User: A phenylalanine on a helix of the target lies between binder leucines in the starting model. The target is a TonB C-terminal domain-containing protein from a Betaproteobacteria bacterium, and the binder is a nanobody, numbered sequentially along its chain.

Target: MNKAGVDRIEGTVLVTVNGDGTFTNVRVGSVNPGSMRNAVQRTFSTVLTDGGCRTKGDGEKFEVEIPFVMKLD

Starting nanobody: QVQLVESGGGLVQAGGSLRLSCAASGFTIGDYDTHWYRQAPGKEREWVAAINGIDGDTHYADSVKGRFTISRDNAKNTVYLQMNSLKPEDTAVYYCNVLDFQPNGLLVLYWGQGTQVTVSA

How do they fit together?

Expert: Every structure and binding effect here is computed, not measured. That phenylalanine is target F44. The nanobody's CDR3 pairs backbone to backbone with the target strand from P67 to K71, laying L107 and L109 against F44. The framework rests on the target helix, and CDR2 meets the loop around target G51.

User: Is the effect of L99→I with L107→I on affinity positive, negative, or null?

Expert: About null, by prediction, so the start remains the incumbent. In CDR3, L99 grazes target V47, L48 and C53, while I99 settles against V47. I107 trades target L48 for I66, keeping F44, F68 and the backbone hydrogen bonds. These similar hydrophobic side chains seem to rearrange the packing without improving it.

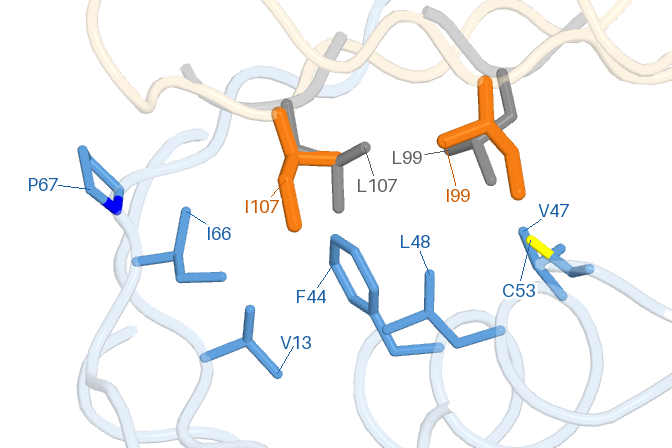
L107→I and L99→I near target F44, V47, L48 and I66, with old side chains gray, new ones orange and target residues blue. Throughout, dashed lines are the polar contacts of just the one model drawn; only those that persist from model to model count as bonds in the text.

User: Judge the design with L99→Y, F101→I and L109→T: does binding drop?

Expert: Yes, predicted binding drops, and no reliable pose emerges. In the incumbent, F101 touches target F23, and L109 covers target F44 and M70. Threonine may be too polar for that patch, or tyrosine too large at 99, but the swaps cannot be separated.

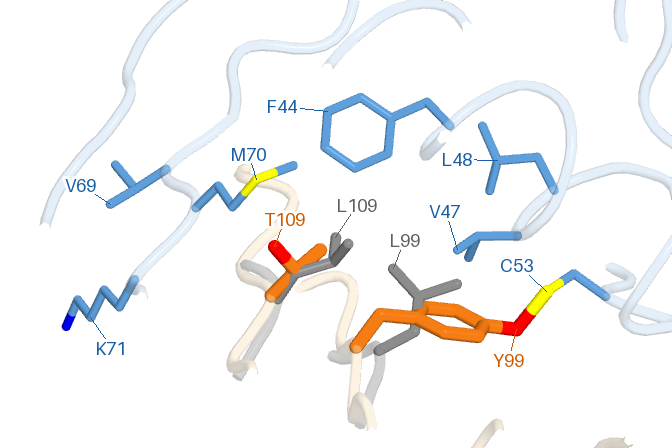
L109→T and L99→Y near target F44, V47, C53 and M70.

User: Does A50→N with L107→I weaken or strengthen binding?

Expert: It weakens it in the prediction, leaving the placement uncertain. A50, in CDR2, lies against target G51, where asparagine may lack room. I107 appeared earlier without a net loss, so suspicion leans toward N50, though neither is tested alone.

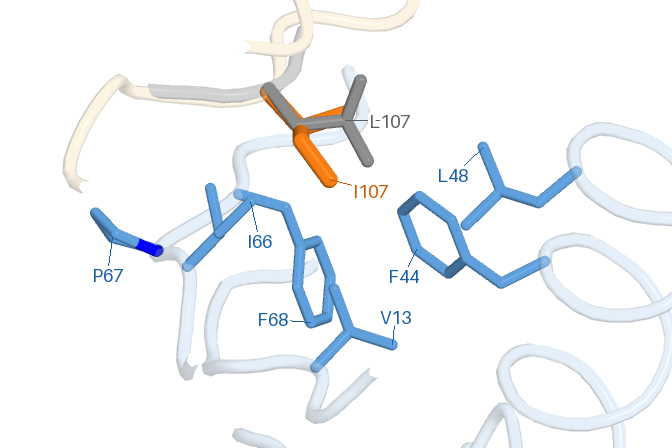
L107→I beside target F44, L48, I66 and F68.

User: Does the V108→E design retain less affinity than the incumbent?

Expert: Yes, it is predicted to retain less. V108 sits in the paired CDR3 strand against target K71. Glutamate might seem a natural partner for lysine, but there is no trustworthy pose to show a salt bridge. Perhaps this position prefers a hydrophobic residue suited to a strand.

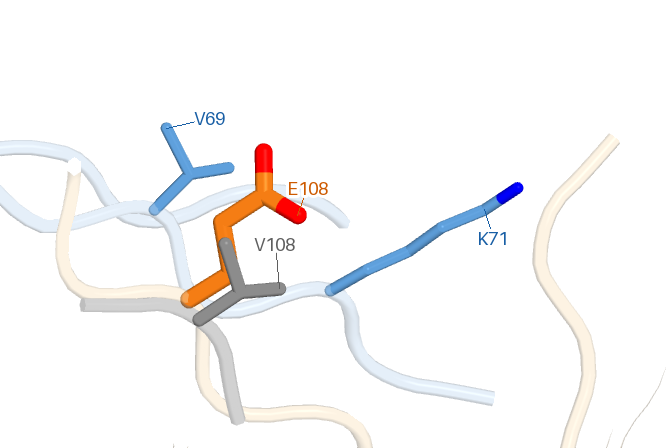
V108→E beside target V69 and K71.

User: True or false: relative to the incumbent, L109→V would favor binding.

Expert: True, as modelled, and this design becomes the incumbent. Like leucine, V109 touches target F44 and M70 and hydrogen-bonds through its backbone to target V69 and K71. The unchanged contacts do not explain the gain, though valine's preference for strands may steady the pairing.

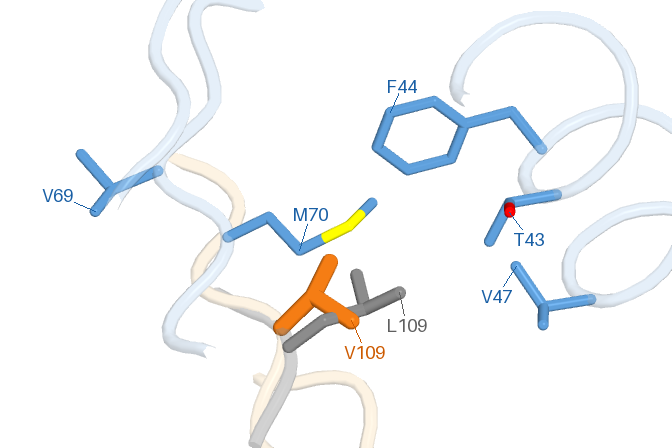
L109→V near target F44, V69 and M70.

User: What is the effect of N52→Y, L107→I and V109→F together: positive, negative, or null?

Expert: Strongly negative in the prediction, with no dependable pose. The design removes the side chain of CDR2's N52, which hydrogen-bonds to the backbone of target G52, and puts a ring where valine fits against target F44 and M70. Either aromatic could crowd the interface.

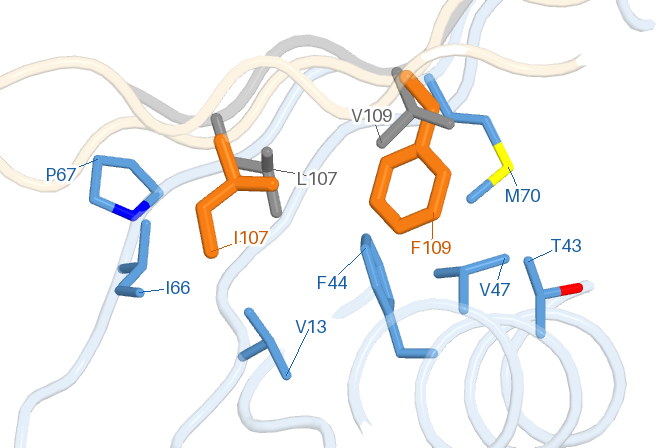
V109→F and L107→I, laid onto the earlier design's pose, near target F44, I66 and M70.

User: Judge L107→M alone: does binding drop?

Expert: Yes, computed binding drops. M107 keeps leucine's backbone bonds and its contacts with target F44 and F68, and adds target I66. Binder H35, F101 and W111 gain contacts too, so the loss has no evident cause at the interface. Ordering a flexible methionine may carry a cost.

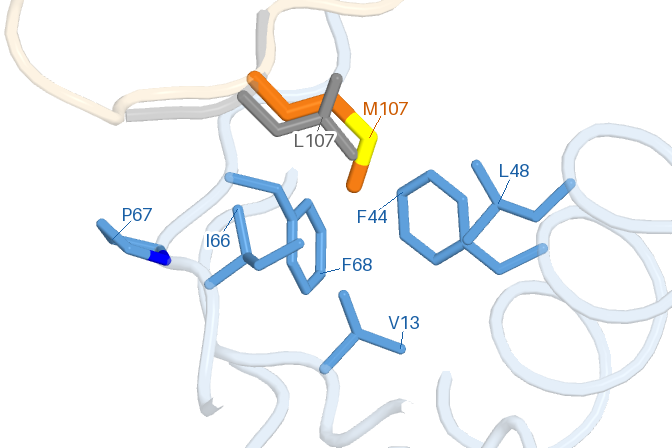
L107→M among target F44, L48, I66 and F68.

User: Does Y32→H with V108→I weaken or strengthen binding?

Expert: It strengthens predicted binding, and both swaps join V109 in the incumbent. Position 32, in CDR1, has no lasting target contact either way. V108 only brushes target V69 and K71, whereas the longer I108 rests against K71, plausibly along its nonpolar stem. Binder Y37 also gains a hydrogen bond to target D50, and W111 reaches target M1. Neither swap can take sole credit.

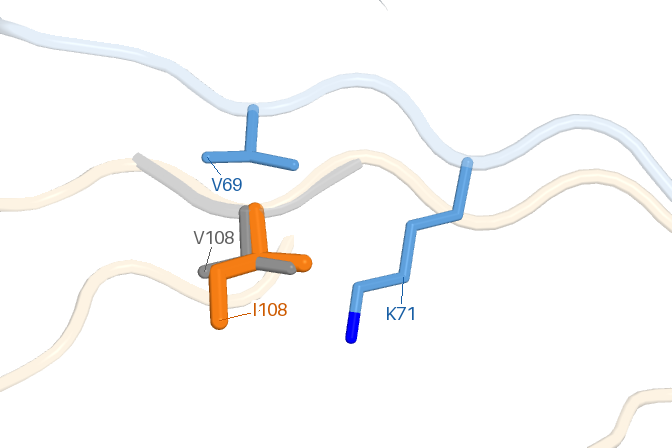
V108→I beside target V69 and K71.

User: On this new incumbent, does L107→M retain less affinity?

Expert: Yes, less is predicted. Methionine adds target L48 and I66, and binder D55 and D57 form salt bridges with target R54. However, Y37 loses its bond to target D50, and binder R45 and W111 leave target M1. Gains in one area may be offset by a shifted fit elsewhere.

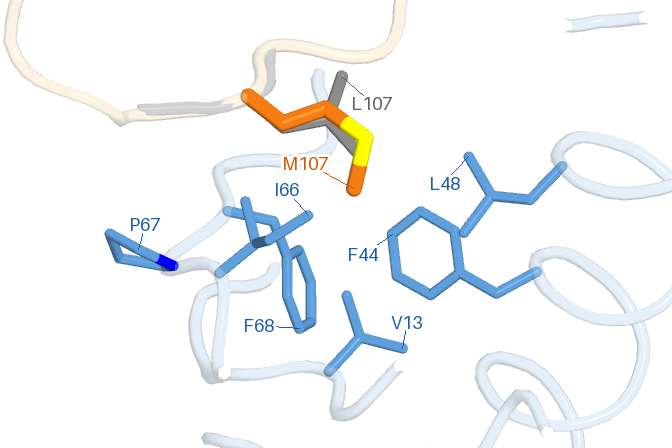
L107→M near target F44, L48, I66 and F68.

User: True or false: N104→S with L107→M would favor binding.

Expert: False; the pair is expected to disfavor it. CDR3 position 104 stays clear of the target with either residue. M107 again reaches target L48 and I66, while W111 loses target M1. Serine evidently does not rescue methionine here.

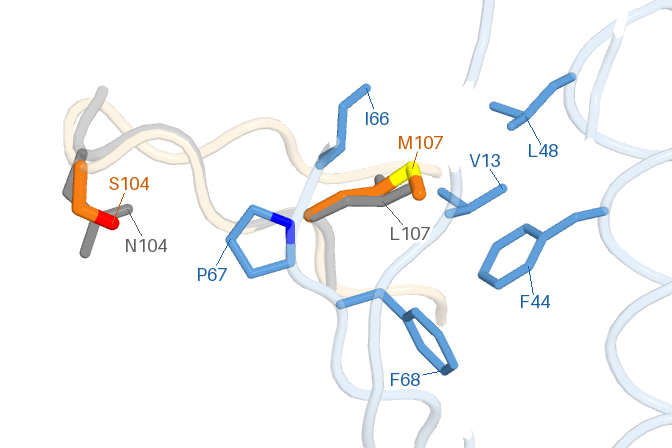
L107→M and N104→S, with target F44, L48, I66 and F68.

User: Is the effect of L107→N positive, negative, or null?

Expert: Negative, by a large predicted margin, and the complex cannot be placed with confidence. Leucine lies against target F44 and F68. Asparagine is similar in size but polar, and burying its amide among those rings would probably cost hydrogen bonds to water with nothing to replace them.

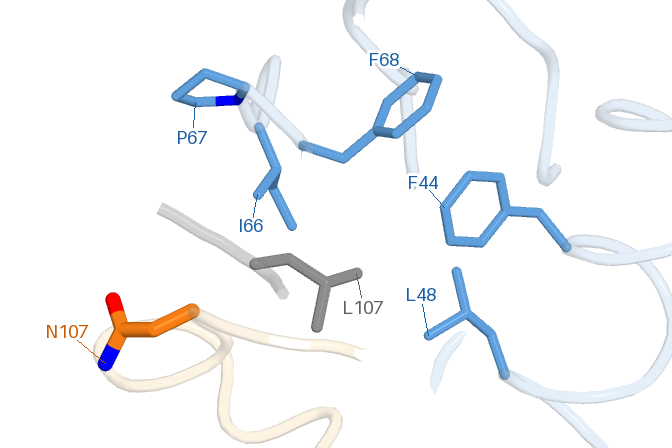
L107→N, laid onto the earlier design's pose, near target F44, I66 and F68.

User: Judge H59→Y: does binding drop?

Expert: No, it holds roughly steady in the prediction, and the incumbent stays. In CDR2, H59 touches target G51. Tyrosine extends to target G52 and hydrogen-bonds to target R54, while binder R45 loses target M1. The new bond may be too exposed to water to add much.

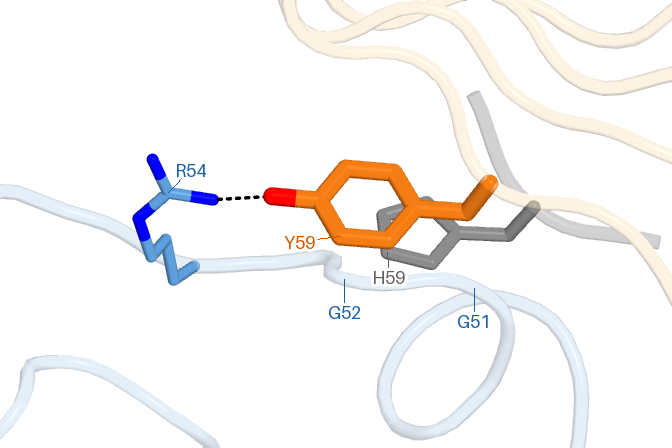
H59→Y beside target G51, G52 and R54.

User: Does N52→L with F101→P weaken or strengthen binding?

Expert: It greatly weakens modelled binding. N52 only skims target G52 in this incumbent, while leucine presses on target G52 and C53. P101 gives up phenylalanine's contact with target F23, and Y37 shifts its hydrogen bonding from target D50 to T43 and T46. Proline may distort CDR3, or leucine may suit the loop's polar backbone poorly.

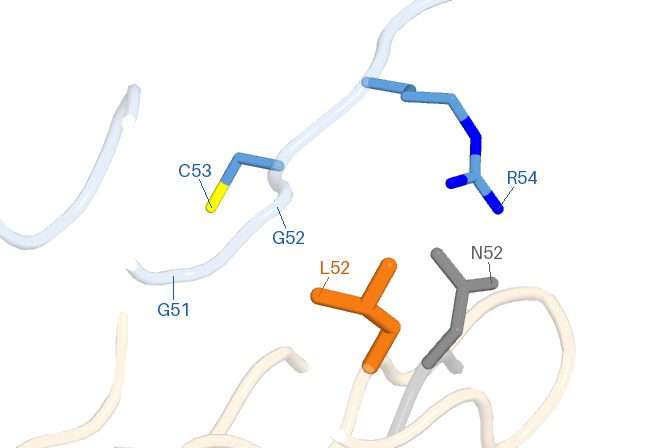
N52→L beside target G51, G52 and C53.

User: Does the design with N52→Y and G105→A retain less affinity?

Expert: Yes, far less by prediction, with no convincing pose. G105 lies just before the paired strand, lightly touching target I66 and P67, and may need a backbone turn that alanine resists. Tyrosine could also crowd target G52. Every design replacing N52 has fared much worse, though always with other swaps present.

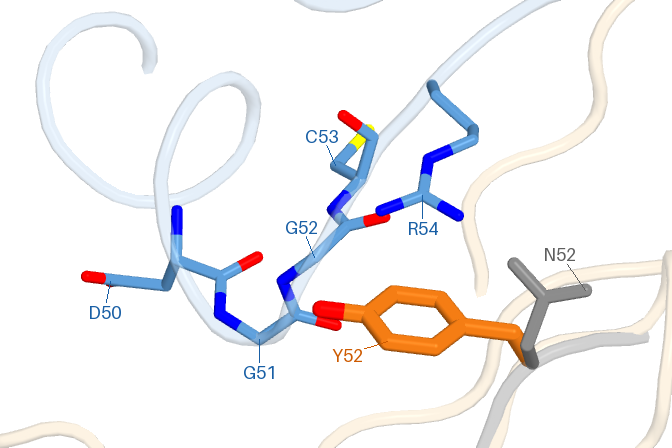
N52→Y, laid onto the earlier design's pose, near target G51, G52 and R54.

User: True or false: I108→F would favor binding.

Expert: False; predicted binding is about unaffected, so I108 stays. The ring leans on target V69 instead of K71. Binder D55 gains a salt bridge to target R54, and W111 loses target M1. This position seems to accept hydrophobic side chains of varied size.

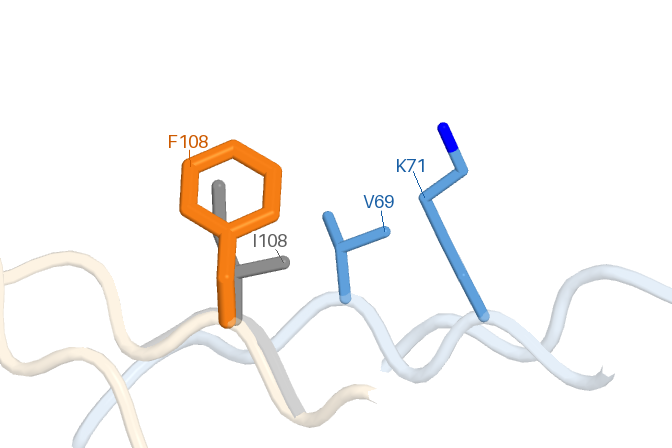
I108→F beside target V69 and K71.

User: Is the effect of D57→S, F101→I and L107→M positive, negative, or null?

Expert: Positive in the prediction, and all three enter the incumbent. M107 now reaches target V13 as well as F44, L48, I66 and F68. I101 only grazes target F23 and C53, and CDR2 position 57 has no persistent contact before or after. Along the helix, binder H35 gains target V47, and Y37 bonds to the backbone of target T43 instead of to D50. Since methionine alone fared worse, its companions may let it seat more deeply, but their roles are not isolated.

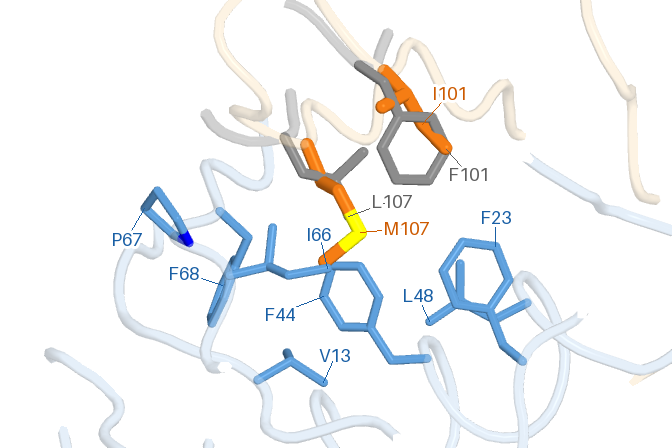
L107→M and F101→I near target V13, F23, F44 and F68.

User: Judge I54→D with Y110→N: does binding drop?

Expert: No, predicted binding climbs, and both swaps are kept. In CDR2, D54 just brushes target R54, as isoleucine did. In CDR3, N110 lies against target K71, as tyrosine did, while I108 loses that contact. The contacts do not account for the gain. Aspartate may be drawn to the arginine, but no salt bridge appears.

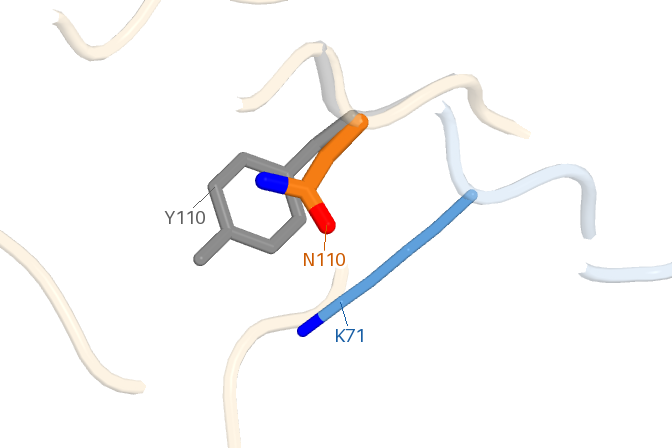
Y110→N beside target K71.

User: Which design is best overall?

Expert: That one, which is predicted to bind far better than the start, with a confidently modelled interface. It carries Y32→H, I54→D, D57→S, F101→I, L107→M, V108→I, L109→V and Y110→N.

Final nanobody: QVQLVESGGGLVQAGGSLRLSCAASGFTIGDHDTHWYRQAPGKEREWVAAINGDDGSTHYADSVKGRFTISRDNAKNTVYLQMNSLKPEDTAVYYCNVLDIQPNGLMIVNWGQGTQVTVSA

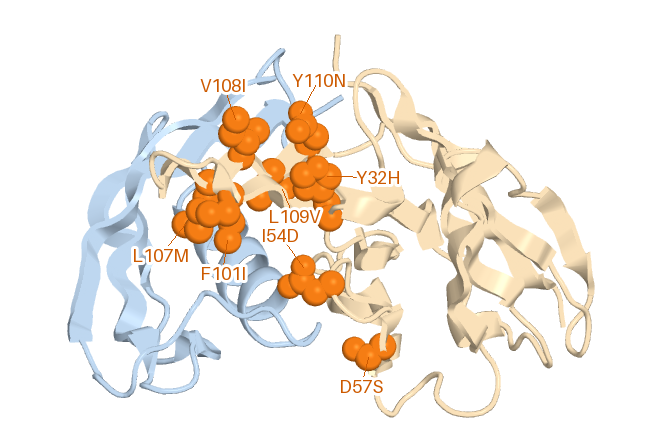
The whole final complex, with the target pale blue, the binder pale orange and side chains that differ from the start as orange spheres.

User: What does this target want from a binder?

Expert: The predictions favor a CDR3 strand paired with target P67, V69 and K71 through the backbones of binder 107, 109 and 111, with hydrophobic side chains covering the patch around target F44. Position 107 wants a nonpolar residue: leucine serves, and methionine wins only alongside S57 and I101. Valine beats leucine at 109, the only gain traced to a single swap. Position 108 takes isoleucine or phenylalanine about equally.

Around that core, the best model keeps binder L106 on target P67 and F68, W111 on target M70 and L72, and Y37 and W47 on target T46. Binder E44 forms a salt bridge with target R42, while polar N52 and H59 hydrogen-bond to the backbone of the target's glycine loop.

The predictions disfavor asparagine at 107 and glutamate at 108. Larger residues at 50 and 52, tyrosine at 99, proline at 101, alanine at 105, and threonine or phenylalanine at 109 are suspect, though each appears only with other swaps. Extra contacts, even salt bridges to target R54, do not by themselves mean better predicted binding.